# Reading a nanobody interface on an ArsR/SmtB transcription factor

The target is a metalloregulator of the ArsR/SmtB transcription factor family from a Patescibacteria bacterium, possibly just one domain of the protein.

Target sequence: MNDVQKLERQLKAMANERRLLIIKELKKKSNMSVSELADALGTSIFPMSQHLRILRAAEIVIYKRRGRHVTYRLLLPQQQPIKQIIAQL

The site centers on a helical stretch that includes Phe46, Gln50, His51, Arg53 and Arg56, and extends onto strands bearing Tyr63, Arg65 and Val70. The binder is a 126-residue nanobody, numbered sequentially along its chain rather than by an antibody scheme.

Starting design: DVQLVESGGGLVQAGGSLRLSCAASGFTFSDYDMYWGRQAPGKGREWVSGINDLGNVKAYASSVKGRFTISRDNAKNTLYLQMNNLKPEDTALYYCVKGVNRPDLDPEEQVANGYWGQGTQVTVSS

Computed backbone of the complex, before any changes:
Amino acid sequence: MNDVQKLERQLKAMANERRLLIIKELKKKSNMSVSELADALGTSIFPMSQHLRILRAAEIVIYKRRGRHVTYRLLLPQQQPIKQIIAQL
Amino acid sequence: DVQLVESGGGLVQAGGSLRLSCAASGFTFSDYDMYWGRQAPGKGREWVSGINDLGNVKAYASSVKGRFTISRDNAKNTLYLQMNNLKPEDTALYYCVKGVNRPDLDPEEQVANGYWGQGTQVTVSS
């Protein structure tokens, strides 16, 4: 995947209010589970997992698995323009 | 082409158990949320259970919660449904369903818009 294709995927993943709110929350509190993010944003846990999958596929978030426990954080560092978009949230 | 082949159905007495399997091919199984749906004779399709791509988030229809357990093995491209304490009302053709990449759809909407497999019959006698 070339740089333009990656940027397109990242811009599409970020072009959604719910996903921008997830990124904003992960700026404040790293290493959050799906249930913690769902609680923070007042949403159902299953749709939250779908949004996280989109952000993960776009390389905006990463996850860490320990047994059955999965937590998410922002994938850092990011290149411009993604870095500046995240900074402004 | 996407293929979903269910197995493990059969005839069982009320209170019994069955374990359904679904062999998936023709797509990257680990990239998709997966679901079980069912259709009883003369009734519409309904969702039963769902599991996210990583396997860490599970959902159940209220009628089966506490009795059914969904799981997946991404290394084997296989979806499972453990059905315990079966009731005559569980009699249906059970389907493996591949979810869609449309966020904010709840499990019922995912099943309604998903790709359905061939089905396996579960018959629960009283």

Every structure and outcome here is computed by a model, so the effects are plausible but unconfirmed by measurement. Each mutant is made from, and compared with, the best design so far.

## CDR2 near Val70 and Phe46

What does N56D do to the binder's Asn56, which rests against the target's Val70?

Prediction: The mutant comes out ahead, and the mutation is kept. Asp56 holds the same contact at about the same size. Its negative charge may suit this arginine-rich surface, although no salt bridge appears.

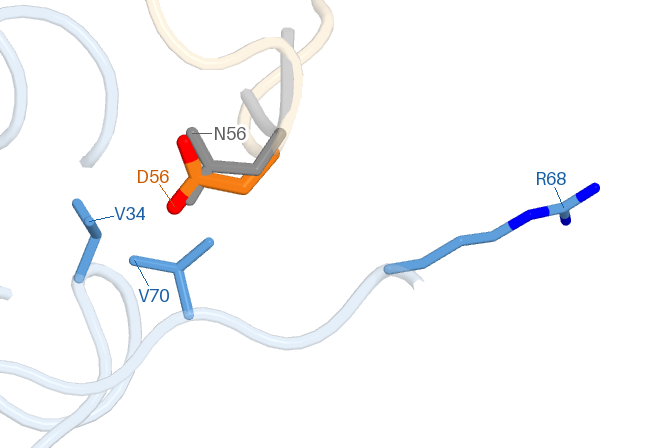
N56D near Val34, Arg68 and Val70, with the old side chain gray, the new one orange and target residues blue. Dashes in these pictures mark polar contacts in a single prediction; only those that persist from model to model count as bonds in the text.

Gly50 of the binder only grazes the target's Phe46. What follows from G50A?

Prediction: The score is essentially unchanged, and glycine stays. Ala50 and the binder's Asn52 now lean on Phe46, but its Pro107 lets go of that ring, so gain and loss may cancel.

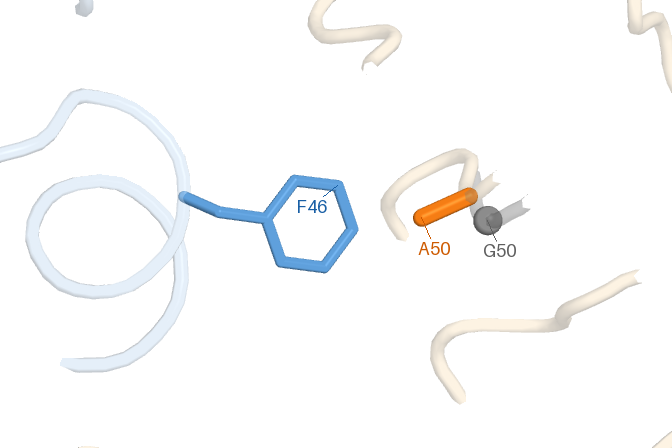
G50A beside the target's Phe46.

## CDR3 and the rest of CDR2

How do N101L and D106N fare together, when the binder's Asn101 now just brushes the target's Arg53 and its Asp106 has no lasting contact?

Prediction: The pair is superior by the score, and both mutations carry forward. Neither new residue adds a contact. However, the binder's Asp104 gains a salt bridge to the target's Arg18, a hydrogen bond to His51 and a backbone hydrogen bond to Gln50, while its Pro103 leaves Gln50. The loop may settle differently, but neither mutation can be credited alone.

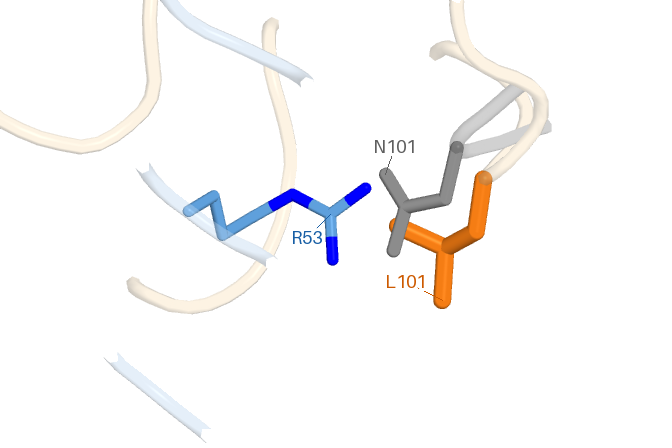
N101L beside the target's Arg53.

What if D56E lengthens the binder's acid lying against the target's Val70?

Prediction: Predicted affinity decreases, so Asp56 remains. Glu56 keeps Val70, reaches the target's Val34 and hydrogen-bonds to Tyr72. Elsewhere, the binder's Pro103 regains Gln50 as Asp104 loses its backbone bond there. The longer side chain may nudge the binder at a cost that outweighs its added contacts.

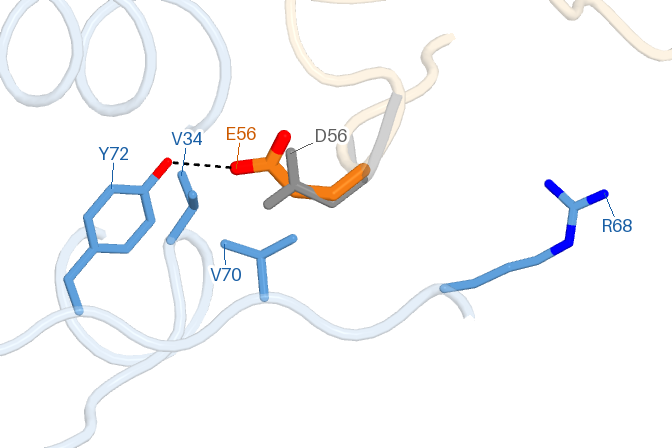
D56E among the target's Val34, Arg68, Val70 and Tyr72.

The binder's Leu54 lies against the target's Arg56 and Tyr63, with a backbone hydrogen bond to Arg65, while its Asp104 engages Arg18, Gln50 and His51. What happens with L54K and D104G?

Prediction: The mutant falls far behind and is discarded. The model cannot place it reliably, so no new contacts can be read. Lysine among arginines could be repelled, and glycine removes a bonding side chain, but their shares are unknown.

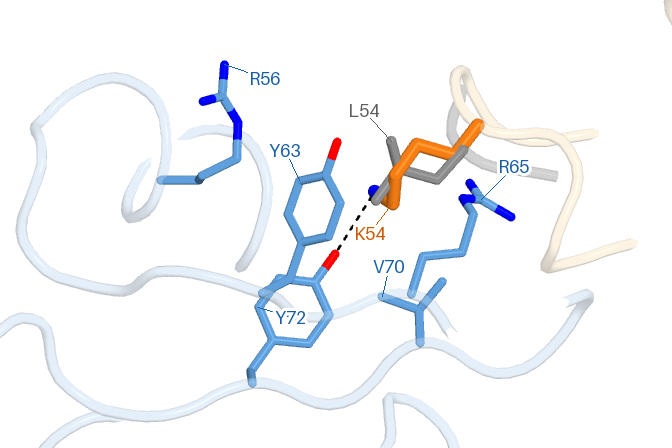
L54K with the target's Arg56, Tyr63, Arg65, Val70 and Tyr72.

What comes of I51R with P103K, given that the binder's Ile51 skims the target's Phe46 and its Pro103 sits against His51 and Ile54?

Prediction: The calculation strongly disfavors the pair, and neither is kept. Arg51 still only skims Phe46, and Lys103 retains His51 but not Ile54. The binder's Asp56 gains a hydrogen bond to Tyr72, while Asp104 loses its backbone bond to Gln50. Added positive charge may suit this basic site poorly, though disturbing the nanobody's fold or loop shape could also matter.

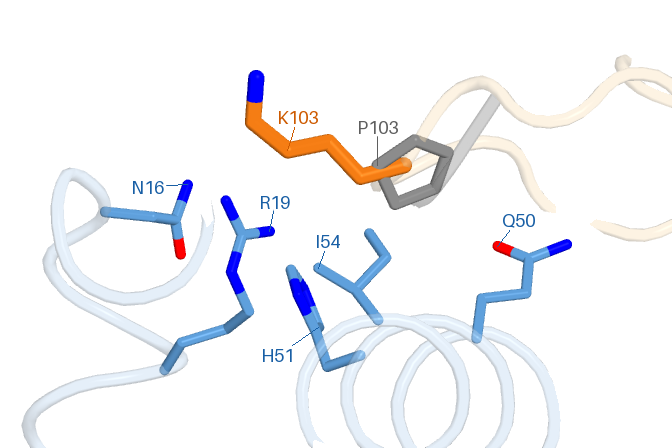
P103K near the target's Asn16, Arg19, Gln50, His51 and Ile54.

## CDR3 along the target helix

The binder's Pro107 presses against the target's Phe46. What is the effect of P107S?

Prediction: The mutation is predicted to be harmful, and proline stays. Ser107 hardly reaches Phe46, and the binder's Asp104 loses its bonds to Arg18, Gln50 and His51. Proline probably both covers the aromatic ring and braces the loop.

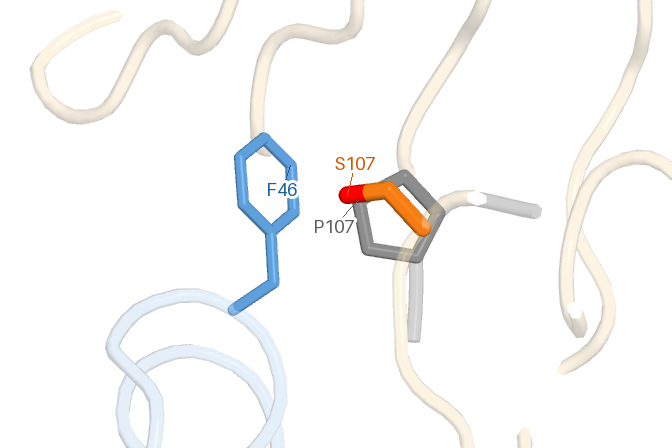
P107S beside the target's Phe46.

How does D104I fare in place of the binder's Asp104, with its salt bridge to the target's Arg18 and hydrogen bonds to Gln50 and His51?

Prediction: Predicted affinity increases, making this the best design so far. Ile104 nestles against the target's Pro47, Gln50, His51 and Ile54, taking over the last two from the binder's Pro103. Gln50 trades its hydrogen bond with the binder's Asp33 for bonds with Gln110 and the Leu105 backbone, and Asp33 forms a salt bridge with the target's Arg53. Burying a branched, nonpolar side chain here seems worth more than the polar bonds it replaces.

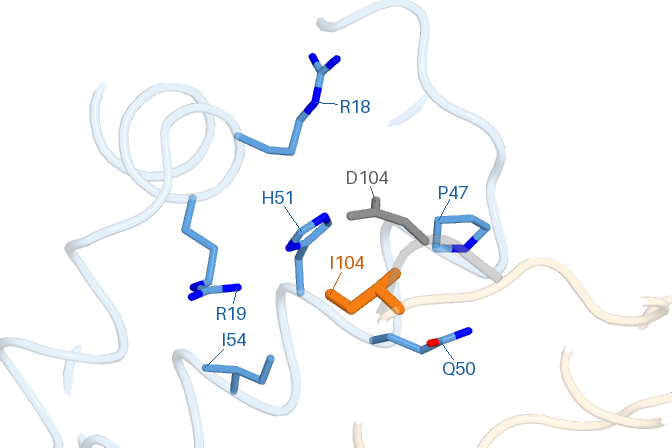
D104I among the target's Arg18, Arg19, Pro47, Gln50, His51 and Ile54.

## The contacts at Val70 and Gln50

What do D56F and L105N do, where the binder's Asp56 touches the target's Val70 and the Leu105 backbone hydrogen-bonds to Gln50?

Prediction: This mutant is markedly inferior by the score and is set aside. Phe56 spreads over the target's Val34, Val70 and Tyr72, while Asn105 loses the backbone bond and just grazes Arg18 and Pro47. The binder's Asp33 and Tyr35 gain hydrogen bonds to Gln50, as does its Leu101 backbone to Arg53, but Ile104 loses Pro47, Gln50 and His51. That loss may be the main cost, and either mutation could cause it.

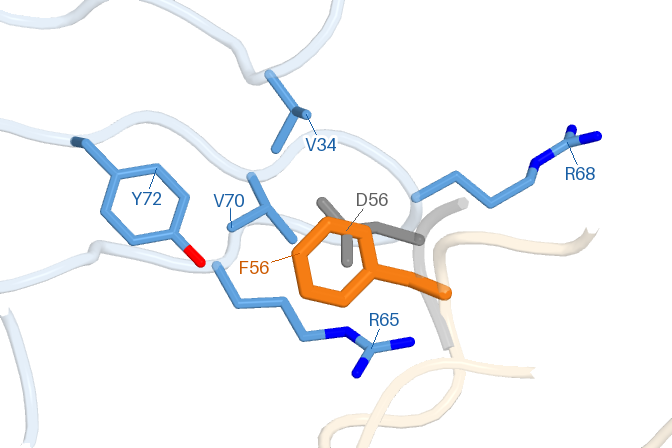
D56F near the target's Val34, Arg65, Arg68, Val70 and Tyr72.

And D56G alone, which removes the binder side chain touching the target's Val70?

Prediction: It comes out behind, leaving Asp56 in place. Gly56 has no steady hold on the target. Taken with asparagine and glutamate, this suggests that the position benefits from both negative charge and a short side chain.

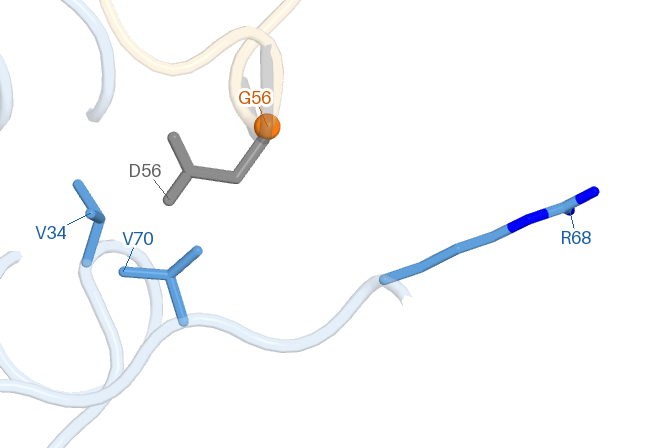
D56G near the target's Val34, Arg68 and Val70.

The binder's Ile104 contacts the target's Pro47, Gln50, His51 and Ile54. What does I104N bring?

Prediction: The calculation disfavors it, so isoleucine is retained. Asn104 hydrogen-bonds to His51 and, through its backbone, to Gln50. The binder's Pro103 returns to Ile54, and its Gln110 loses Gln50. As with aspartate, polar bonds apparently fall short of nonpolar coverage here.

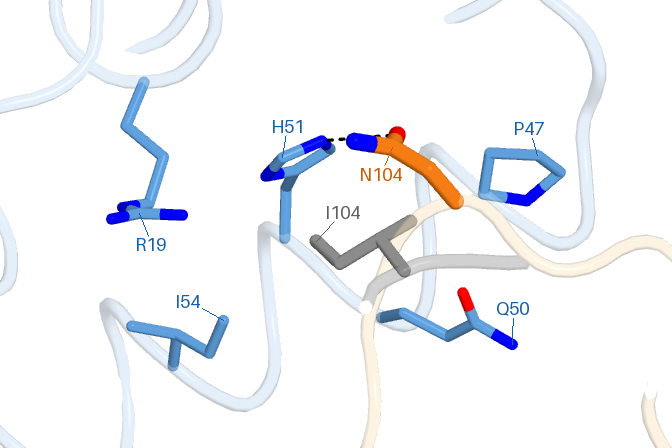
I104N among the target's Arg19, Pro47, Gln50, His51 and Ile54.

## Arg53, Arg56 and the neighboring polar contacts

What happens with D53S, given that the binder's Asp53 lies along the target's Arg53 and forms a salt bridge with Arg56?

Prediction: Predicted affinity decreases, and the mutation is dropped. Ser53 makes only glancing contact with either arginine, probably because it lacks the charge and reach of aspartate.

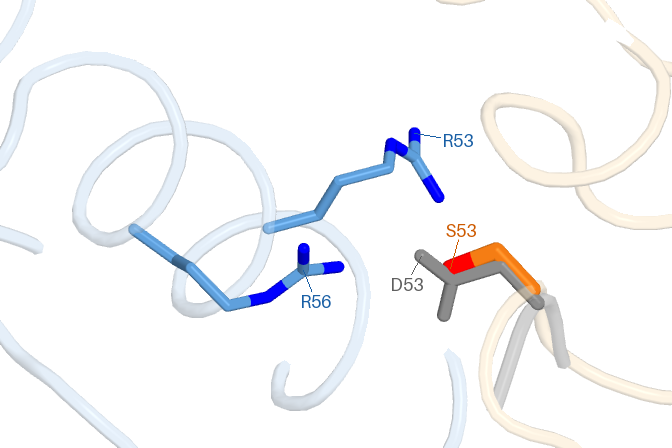
D53S beside the target's Arg53 and Arg56.

Gln110 of the binder hydrogen-bonds to the target's Gln50. How does Q110L turn out?

Prediction: It is predicted to be very harmful, and glutamine stays. Leu110 finds no stable partner, the binder shifts on the target, and its Ile104 comes away from Pro47, Gln50 and His51. The hydrogen bond, which leucine's side chain cannot make, likely helps hold CDR3 in position.

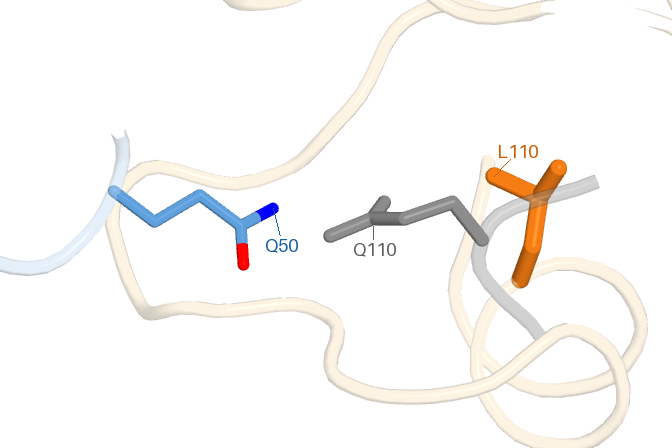
Q110L beside the target's Gln50.

What about D33M with L54D? The binder's Asp33, in CDR1, touches the target's Phe46 and pairs with Arg53, while its Leu54 contacts Arg56, Tyr63 and Arg65.

Prediction: The mutant lands far behind and is not kept. No trustworthy binding arrangement emerges. Methionine cannot form the salt bridge, and aspartate lacks leucine's nonpolar surface, so either or both could be responsible.

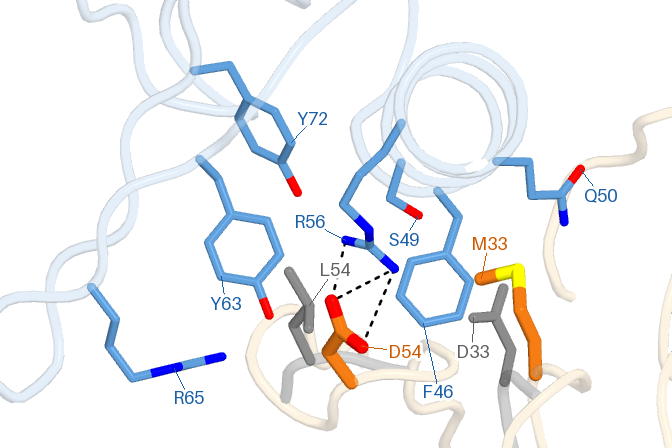
L54D and D33M with the target's Phe46, Ser49, Gln50, Arg56, Tyr63, Arg65 and Tyr72.

How does D53E compare with the binder's Asp53, which touches the target's Arg53 and pairs with Arg56?

Prediction: It is inferior by the score, so aspartate remains. Glu53 keeps both interactions, and the contacts therefore do not explain the drop. A longer, more flexible side chain may cost more to hold in place.

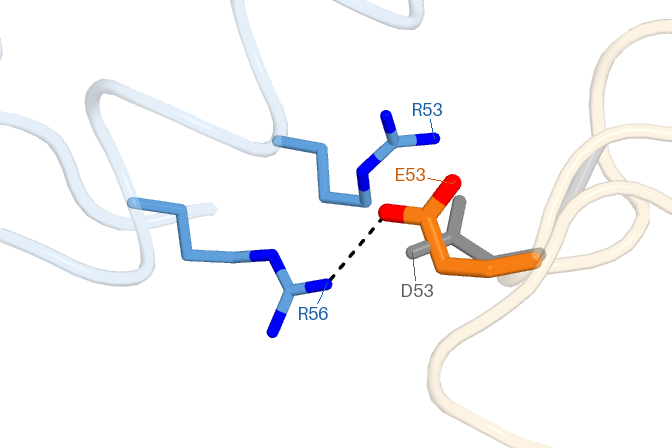
D53E beside the target's Arg53 and Arg56.

What if D53G removes that same binder side chain from the target's Arg53 and Arg56?

Prediction: This mutation is disfavored by the calculation and is left out. Gly53 makes no lasting contact. The binder's Leu101 now touches Arg53 and bonds to it through its backbone, which apparently does not replace the lost salt bridge.

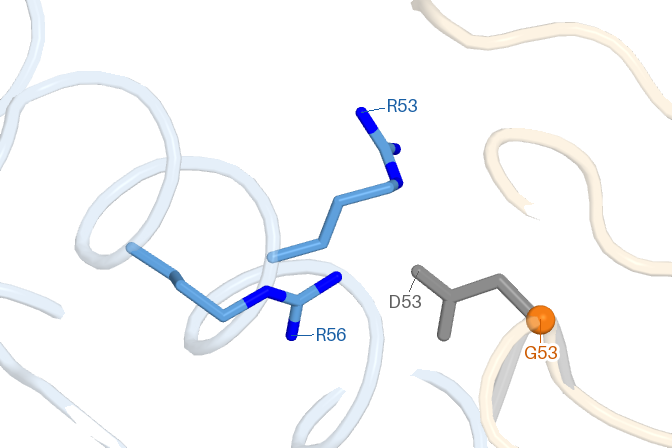
D53G beside the target's Arg53 and Arg56.

## What this target wants from a binder

The best design overall carries N56D, N101L, D104I and D106N. It is far superior to the start by the score, and its interface is modelled with confidence.

Final design: DVQLVESGGGLVQAGGSLRLSCAASGFTFSDYDMYWGRQAPGKGREWVSGINDLGDVKAYASSVKGRFTISRDNAKNTLYLQMNNLKPEDTALYYCVKGVLRPILNPEEQVANGYWGQGTQVTVSS

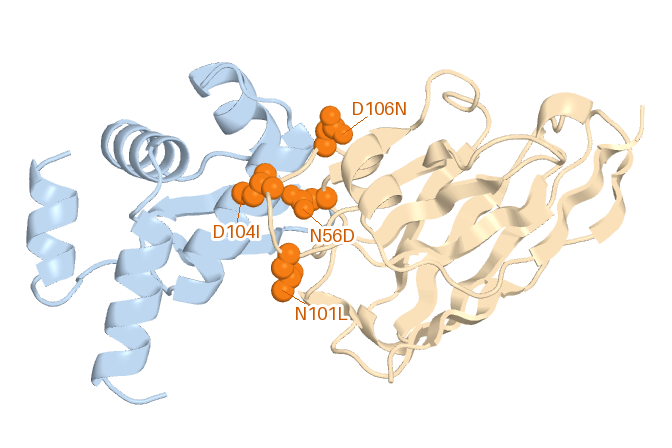
The final complex, with the target pale blue, the binder pale orange and side chains that differ from the start as orange spheres.

The predictions favor short acids on the binder facing this basic surface: Asp53 paired with the target's Arg56, and Asp56 against Val70. The binder's Asp33 also pairs with Arg53, though it is never mutated alone.

They favor nonpolar side chains along the target helix, with Ile104 covering Pro47, Gln50, His51 and Ile54, and Pro107 on Phe46. The binder's Tyr35, Asn52, Val57 and Ala59 also surround Phe46. The target's Gln50 appears to want hydrogen-bond partners, supplied by Gln110 and the Leu105 backbone. Leu54 against the target's Arg56 and Tyr63 seems worth preserving, although it is only replaced alongside other mutations.

The predictions argue against lengthening or removing the acids at binder positions 53 and 56, making 104 or 107 polar, or putting leucine at 110. Added positive charge is also suspect, on evidence from double mutants only, and the binder's Lys58 already lies close to the target's like-charged Arg68. Extra contacts at one spot are not favored when they come with a loosening of CDR3 from the helix.